# Mutating a minibinder against a Pseudoalteromonas Hpt domain protein

The target, an Hpt domain protein from Pseudoalteromonas: MFNQTTVKQLEADVGKDVLGQLFAVFKSEATKLTEQIMAVTTLDNDAVRFSHSLKSCARSYGADQLGALAETLEAHAKNNDTAFFAERALLPEIHSATMAAIPIS

The starting binder, 86 residues long: MSEEEKLREFIEENKDLIDEDYEEYKESPSAGLVGIKELAKKFFKKLGSEREGEKFLEYLEEKGFPDEHLEVFRAILDALIDRASQ

In silico complex, binder last:
Amino acid sequence: MFNQTTVKQLEADVGKDVLGQLFAVFKSEATKLTEQIMAVTTLDNDAVRFSHSLKSCARSYGADQLGALAETLEAHAKNNDTAFFAERALLPEIHSATMAAIPIS
Amino acid sequence: MSEEEKLREFIEENKDLIDEDYEEYKESPSAGLVGIKELAKKFFKKLGSEREGEKFLEYLEEKGFPDEHLEVFRAILDALIDRASQ
Repeated sequence: MFNQTTVKQLEADVGKDVLGQLFAVFKSEATKLTEQIMAVTTLDNDAVRFSHSLKSCARSYGADQLGALAETLEAHAKNNDTAFFAERALLPEIHSATMAAIPIS
Repeated sequence: MSEEEKLREFIEENKDLIDEDYEEYKESPSAGLVGIKELAKKFFKKLGSEREGEKFLEYLEEKGFPDEHLEVFRAILDALIDRASQ
């Protein structure tokens, strides 16, 4: 679930204690954004913003599968493409797997 | 060049990066925490001083960065300075 090069670089730069703090913030934010994306009913600026934010934090922490899904959702939201609603059905499972795989908590 | 002049120069030379980090924080606080790492590395290369680090943190605070980001910046800078002193 996590890109080990990204995680190892983060650990080398900030140390284990700060890395734990970073992942705690990531877990909280990714969970909130997942809830917000699942609550979307119209493809407006919020749908784009939530998807973009999830892509940003997921990639920063090496959660590449979550980031790839968020990028797809962002593209659908920007294009007003209702495929957004079909594709987001994958989000609860990918989010749950990503949270369980967090290397330090 | 004085350390105060170096700090002013650093801020001016890196204003775009600082603005980008602030916008990233607004979009995703957790992404912003990772993004501040690159700024801390650049700061260390230019100044490498705890004193000027605290002055720069005051600048970031005035710009609107939250305490959490400032703490991460400080932790990275302190670690880089400590490694250089060995």

The site is mostly helical. The target's Leu10, Val14, Val18, Leu22, Val25, Phe26 and Tyr61 offer a hydrophobic surface, accompanied by acidic Asp13 and Glu29 and polar His52, Ser53, Ser56 and Ser60. The binder meets it chiefly with helix 2, helped by helix 1, the loop between them and helix 4.

Every structure and outcome here comes from a computed model of the interface, not from measurement. Each design is built on and compared with the reference, the best design so far, initially the starting binder.

## A31S

How does A31S look for binding? Very poor; predicted binding deteriorates sharply. The binder's Ala31, in helix 2, rests against the target's Ser56, and with serine the binder cannot be placed reliably. The spot may lack room or a partner for a hydroxyl.

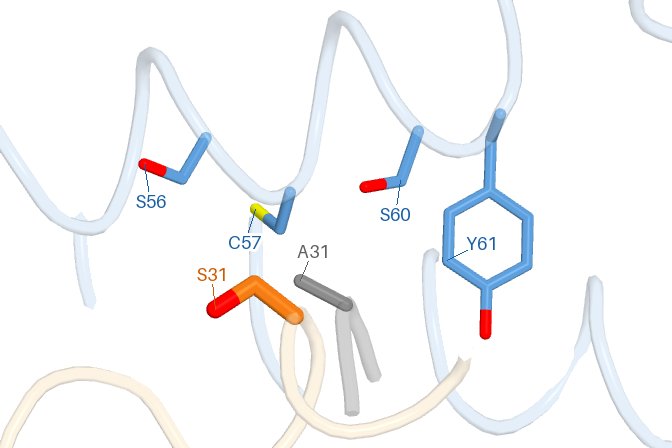
A31S with the target's Ser56, Cys57, Ser60 and Tyr61, showing the old side chain in gray, the new in orange and target residues in blue. These views use one predicted model apiece and draw its polar contacts as dashes; the discussion ignores those that don't recur across predictions.

## S28K/L33M

With S28K/L33M, is binding tightened or loosened? Greatly loosened, the prediction says. The binder's loop residue Ser28 hydrogen-bonds to the target's Glu29, while its Leu33, in helix 2, lies against the target's Leu22 and Val25. The longer replacements leave no dependable model of the complex, and either could be responsible.

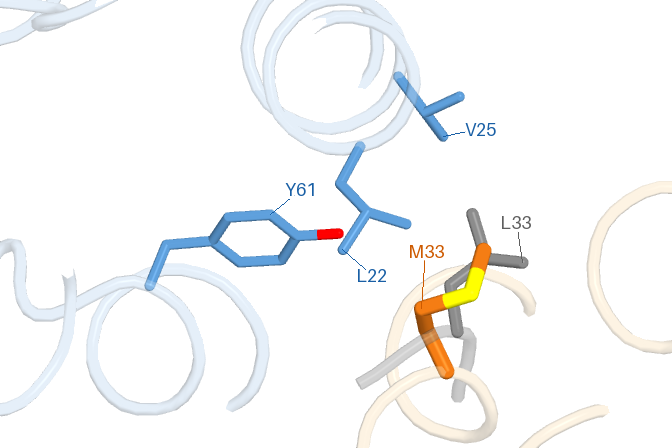
L33M, overlaid on the reference pose, with the target's Leu22, Val25 and Tyr61.

## V34D

Pick the word for the V34D variant's predicted binding: stronger or weaker? Much weaker. Val34, in binder helix 2, nestles against the target's Leu10, Ser60 and Tyr61. With aspartate no convincing complex emerges, probably because burying a charge on this largely nonpolar patch is costly.

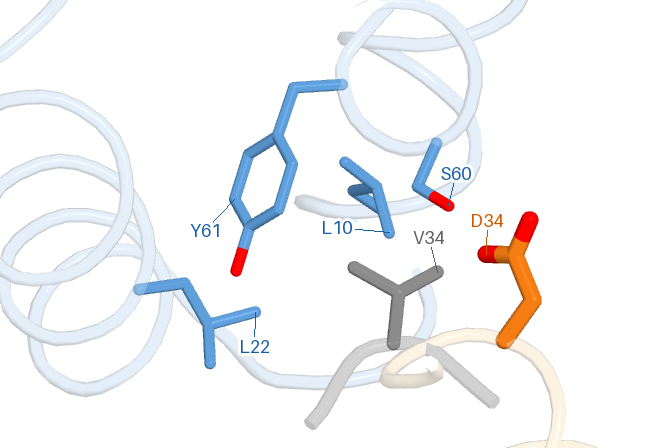
V34D, overlaid on the reference pose, with the target's Leu10, Leu22, Ser60 and Tyr61.

## V34M/A75Q

How does V34M/A75Q look for binding? Promising: predicted binding improves. The binder's Met34 keeps valine's contacts, and its longer, flexible, nonpolar chain also reaches the target's Leu22. In binder helix 4, Ala75 only grazes the target's Val18, whereas Gln75 settles against it and hydrogen-bonds to the target's Gln21.

Either mutation or both may supply the gain, which comes despite the binder's acidic Glu38 now lying near the target's Asp13. This design becomes the reference.

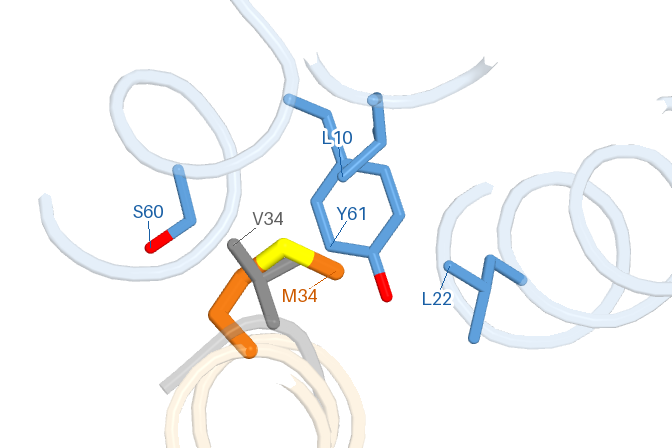
V34M with the target's Leu10, Leu22, Ser60 and Tyr61.

## S30A

With S30A, is binding tightened or loosened? Tightened, by the look of the model. Ser30, in binder helix 2, touches the target's Val25, Phe26 and Tyr61, and its hydroxyl bonds to Glu29. Alanine gives up that bond and the Phe26 contact, but sits against the target's Val25, Glu29 and Tyr61 and keeps the backbone hydrogen bonds to the latter two.

A methyl group may suit these partly nonpolar surroundings better, and alanine also favors helices. S30A joins the reference.

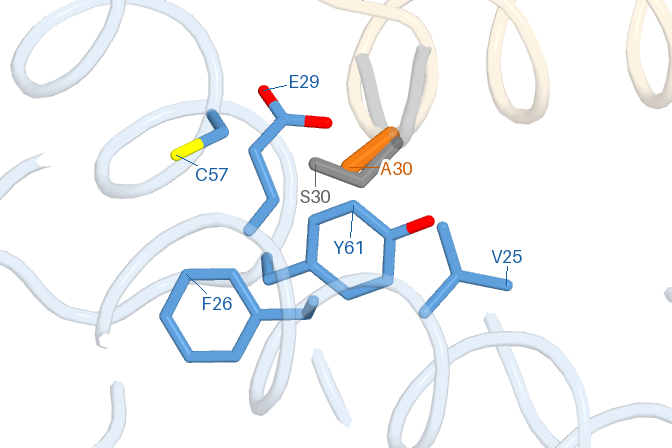
S30A with the target's Val25, Phe26, Glu29 and Tyr61.

## A79Y

Is the A79Y variant's predicted binding stronger or weaker? Stronger. Ala79, in binder helix 4, has no consistent contact with the target. Tyrosine spreads over the target's Asp13, Val14 and Gly15 and hydrogen-bonds to the backbone of Ala12, while the binder's Ile76 gains contact with the target's Val18.

A large ring with a polar tip seems to extend the interface onto surface that alanine cannot reach. The reference now carries V34M/A75Q, S30A and A79Y.

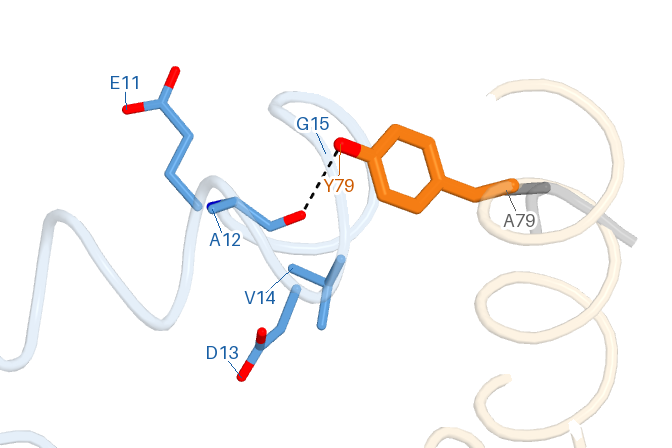
A79Y with the target's Ala12, Asp13, Val14 and Gly15.

## S28R/R83K

How does S28R/R83K look for binding? Poor; computed binding deteriorates. The binder's loop position 28 trades its hydrogen bond to the target's Glu29 for contact with Ser53. In binder helix 4, Lys83 bonds to the target's Ala12 backbone just as arginine does.

The binder's Glu27, Ala31 and Met34 lose their respective contacts with the target's Ser53, Ser56 and Leu22, although its Tyr79 gains a bond to the target's Glu11 backbone. The loop mutation looks the likelier cause, but this pair cannot establish that.

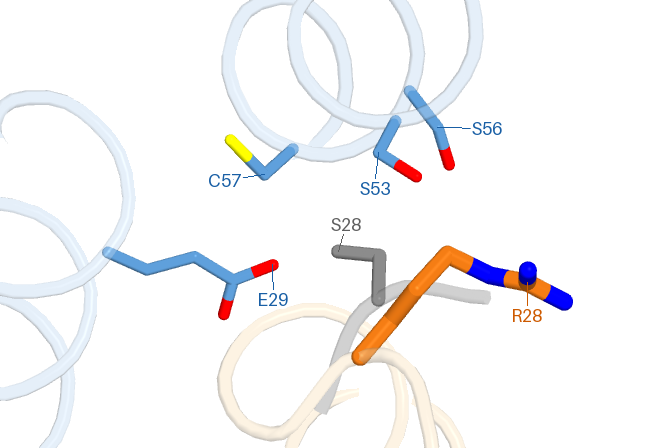
S28R with the target's Glu29, Ser53, Ser56 and Cys57.

## E24P/K41R

With E24P/K41R, is binding tightened or loosened? Loosened, according to the model. In binder helix 1, proline removes Glu24's hydrogen bond to the target's Ser56 and may strain the helix. In helix 2, Lys41 forms a salt bridge with the target's Asp13, which arginine merely brushes. The binder's Ala31 and Met34 also lose contacts, while its Ala30 picks up the target's Phe26. The two mutations' effects cannot be separated.

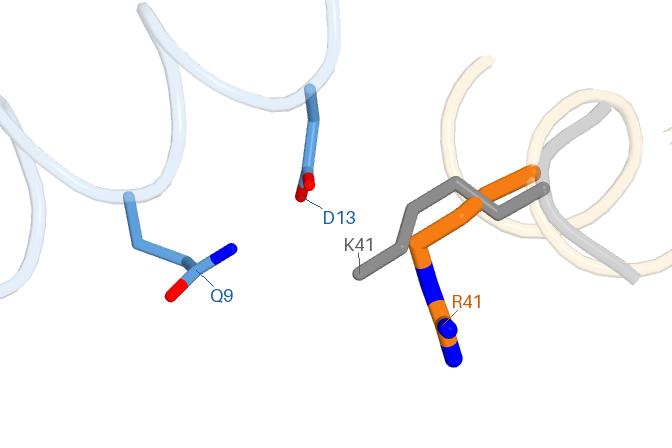
K41R with the target's Gln9 and Asp13.

## A30W/L33F

Which word fits the A30W/L33F variant's predicted binding: stronger or weaker? Far weaker. The binder's Phe33 keeps leucine's partners, the target's Leu22 and Val25. Its Trp30, however, leaves the target's Val25 and Tyr61 to lie against Glu29, Ser56 and Cys57, without alanine's backbone hydrogen bonds. The binder's Glu27 and Ala31 lose their holds too. Crowding by tryptophan is plausible, though phenylalanine may contribute.

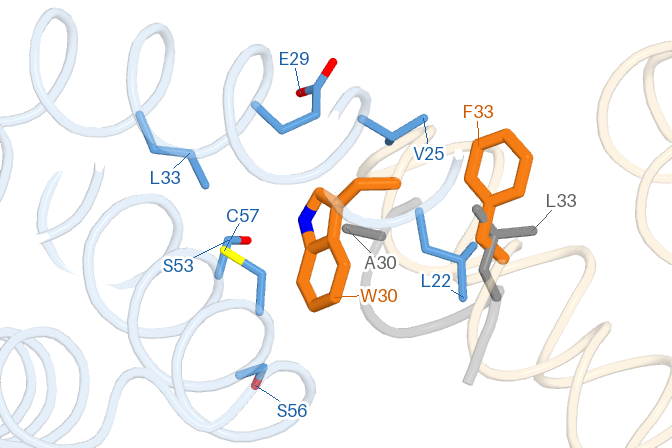
A30W/L33F with the target's Leu22, Val25, Glu29, Ser56 and Cys57.

## S28R

How does S28R alone look for binding? Poor; binding is predicted to decline. The binder's Arg28 again meets the target's Ser53 instead of bonding to Glu29. The binder also loses Glu27's backbone hydrogen bond to the target's Ser53 and Ala31's contact with the target's Ser56. S28R therefore costs something without R83K: a short hydrogen-bonding side chain seems to fit better than a long positive one, even near an acid.

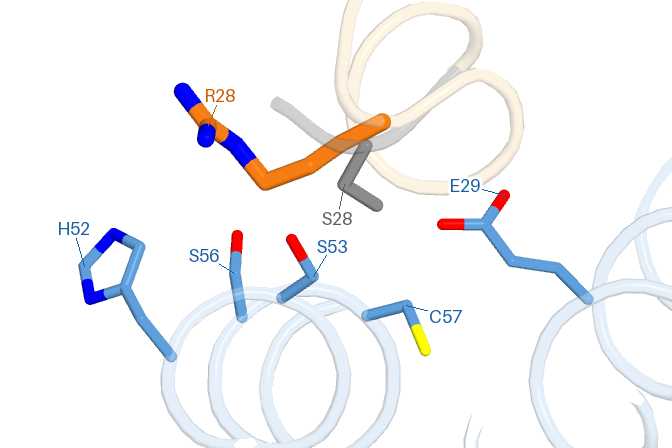
S28R with the target's Glu29, His52, Ser53 and Ser56.

## Y79W

Does Y79W tighten or loosen binding? It loosens it, in the prediction. Like tyrosine, the binder's Trp79 bonds to the target's Ala12 backbone and covers Val14 and Gly15, but it no longer lies against Asp13. Ring shape appears to matter more than added size.

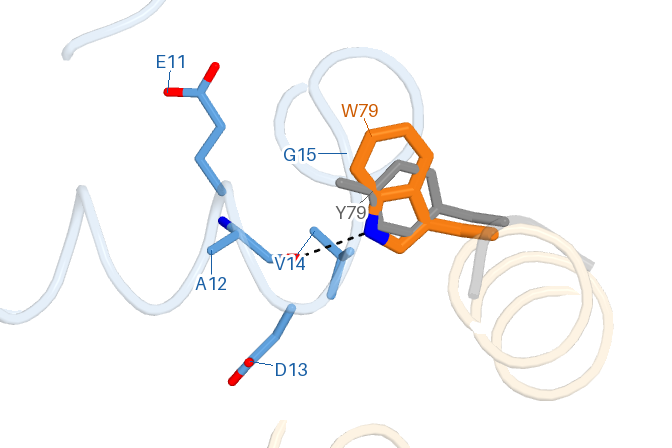
Y79W with the target's Ala12, Asp13, Val14 and Gly15.

## K41F

Pick the word for the K41F variant's modelled binding: stronger or weaker? Weaker. The binder's Phe41 still touches the target's Asp13 but cannot form lysine's salt bridge. That loss seems to outweigh any relief from the binder's Glu38 no longer sitting near the same acid.

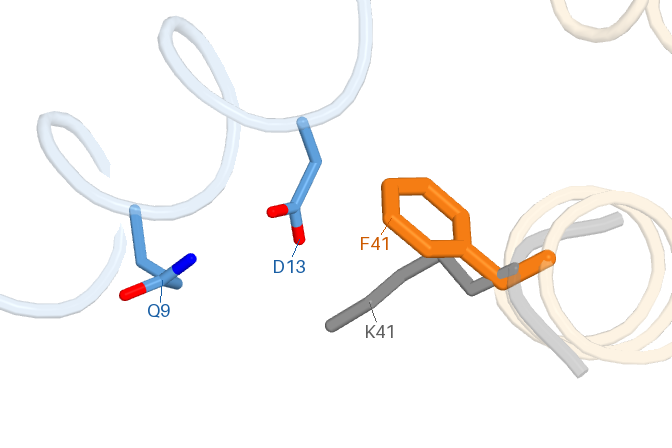
K41F with the target's Gln9 and Asp13.

## L80K

How does L80K look for binding? Unfavorable; predicted binding falls. Leucine and lysine at this spot in binder helix 4 both only skim the target's Asp13, so no salt bridge is gained. Meanwhile the binder's Tyr79 and Arg83 lose their hydrogen bonds to the target's Ala12 backbone, suggesting that leucine helps position its neighbors.

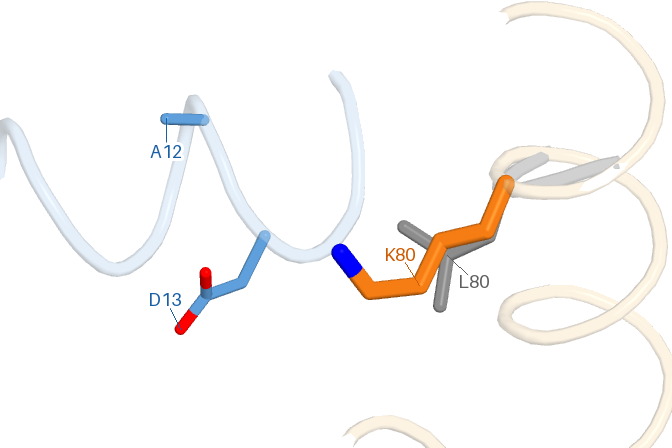
L80K with the target's Ala12 and Asp13.

## A30G

With A30G, is binding tightened or loosened? Much loosened, by the look of the model. The binder's Gly30 keeps the backbone hydrogen bonds but has no methyl to press against the target's Val25 and Tyr61. The binder's Glu27 and Ala31 contacts vanish as well. Lost packing and a floppier helix could both contribute.

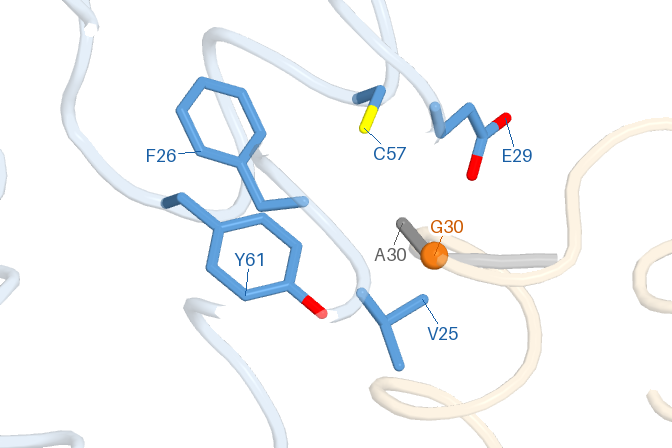
A30G with the target's Val25, Phe26, Glu29 and Tyr61.

## L33F/V72A

Is the L33F/V72A variant's expected binding stronger or weaker? Much weaker. The binder's Phe33 still meets the target's Leu22 and Val25, while in helix 4 Ala72 gives up valine's light touch on the target's Val18 and Leu22. The binder's Glu27, Ala31 and Met34 lose contacts too. The modest changes at the mutated positions hardly explain so large a drop, and neither mutation is isolated.

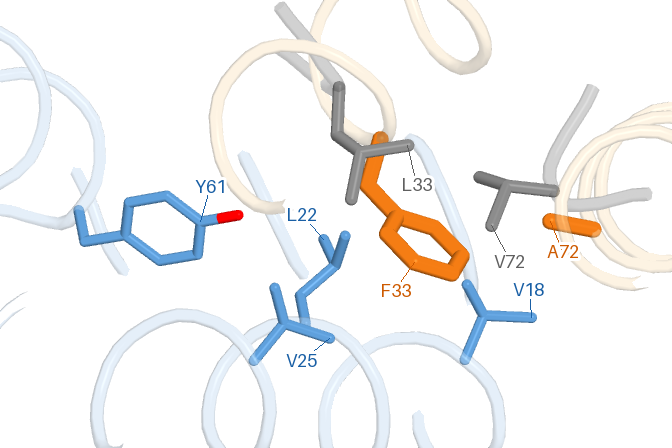
L33F/V72A with the target's Val18, Leu22, Val25 and Tyr61.

## A30Y

How does A30Y look for binding? Very poor; predicted binding drops steeply. The binder's Tyr30 lies against the target's Glu29 and Lys32, abandoning Val25, Tyr61 and the backbone hydrogen bonds. The binder's Glu27, Ser28 and Ala31 also lose contacts. The ring is probably too large for alanine's niche and displaces the surrounding segment.

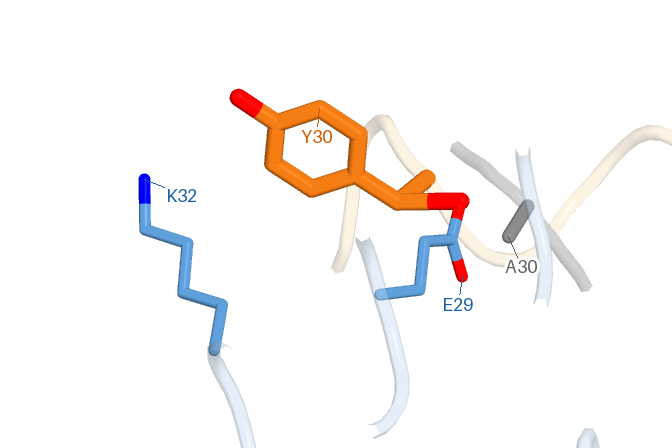
A30Y, with the reference binder overlaid on the new pose, beside the target's Glu29 and Lys32.

## I76S

With I76S, is binding tightened or loosened? Loosened, the model suggests. Ile76, in binder helix 4, leans on the target's Val14 and Val18, which small, polar serine scarcely reaches. The binder's Tyr79 also loses its bond to the target's Ala12. New contacts from the binder's Val72 and Leu80, to the target's Leu22 and Asp13 respectively, apparently fail to compensate.

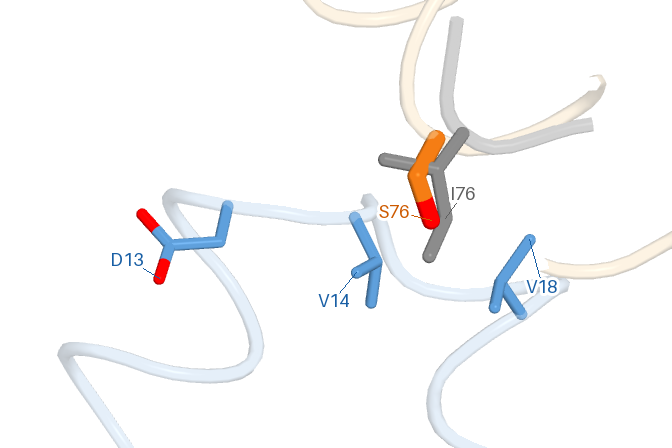
I76S with the target's Asp13, Val14 and Val18.

## What this target wants from a binder

The best design overall is S30A/V34M/A75Q/A79Y, which has a confidently modelled interface and is predicted to bind far better than the starting binder.

Its sequence: MSEEEKLREFIEENKDLIDEDYEEYKESPAAGLMGIKELAKKFFKKLGSEREGEKFLEYLEEKGFPDEHLEVFRQILDYLIDRASQ

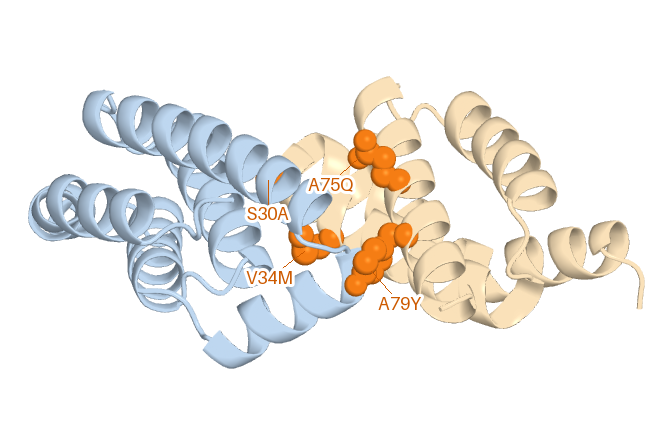
The final complex, with the target pale blue, the binder pale orange and the S30A/V34M/A75Q/A79Y side chains as orange spheres.

In binder helix 2, the predictions favor alanine at positions 30 and 31, close against the target's Val25, Tyr61 and Ser56. They favor nonpolar side chains at binder positions 33, 34 and 76, covering the target's leucines and valines. The binder's Met34 and Gln75 are supported only as a pair, and its Leu33 is never mutated alone.

Around this core, the predictions favor a short hydrogen-bonding serine at binder position 28 for the target's Glu29, lysine at 41 alongside the unmutated Lys37 for the target's Asp13, and tyrosine at 79 over the target's Ala12 to Gly15, seemingly supported by the binder's Leu80.

In the binder, they argue against glycine or a large ring at 30, serine at 31 or 76, aspartate at 34, a long positive side chain at 28 or 80, tryptophan at 79, and giving up the salt bridge at 41.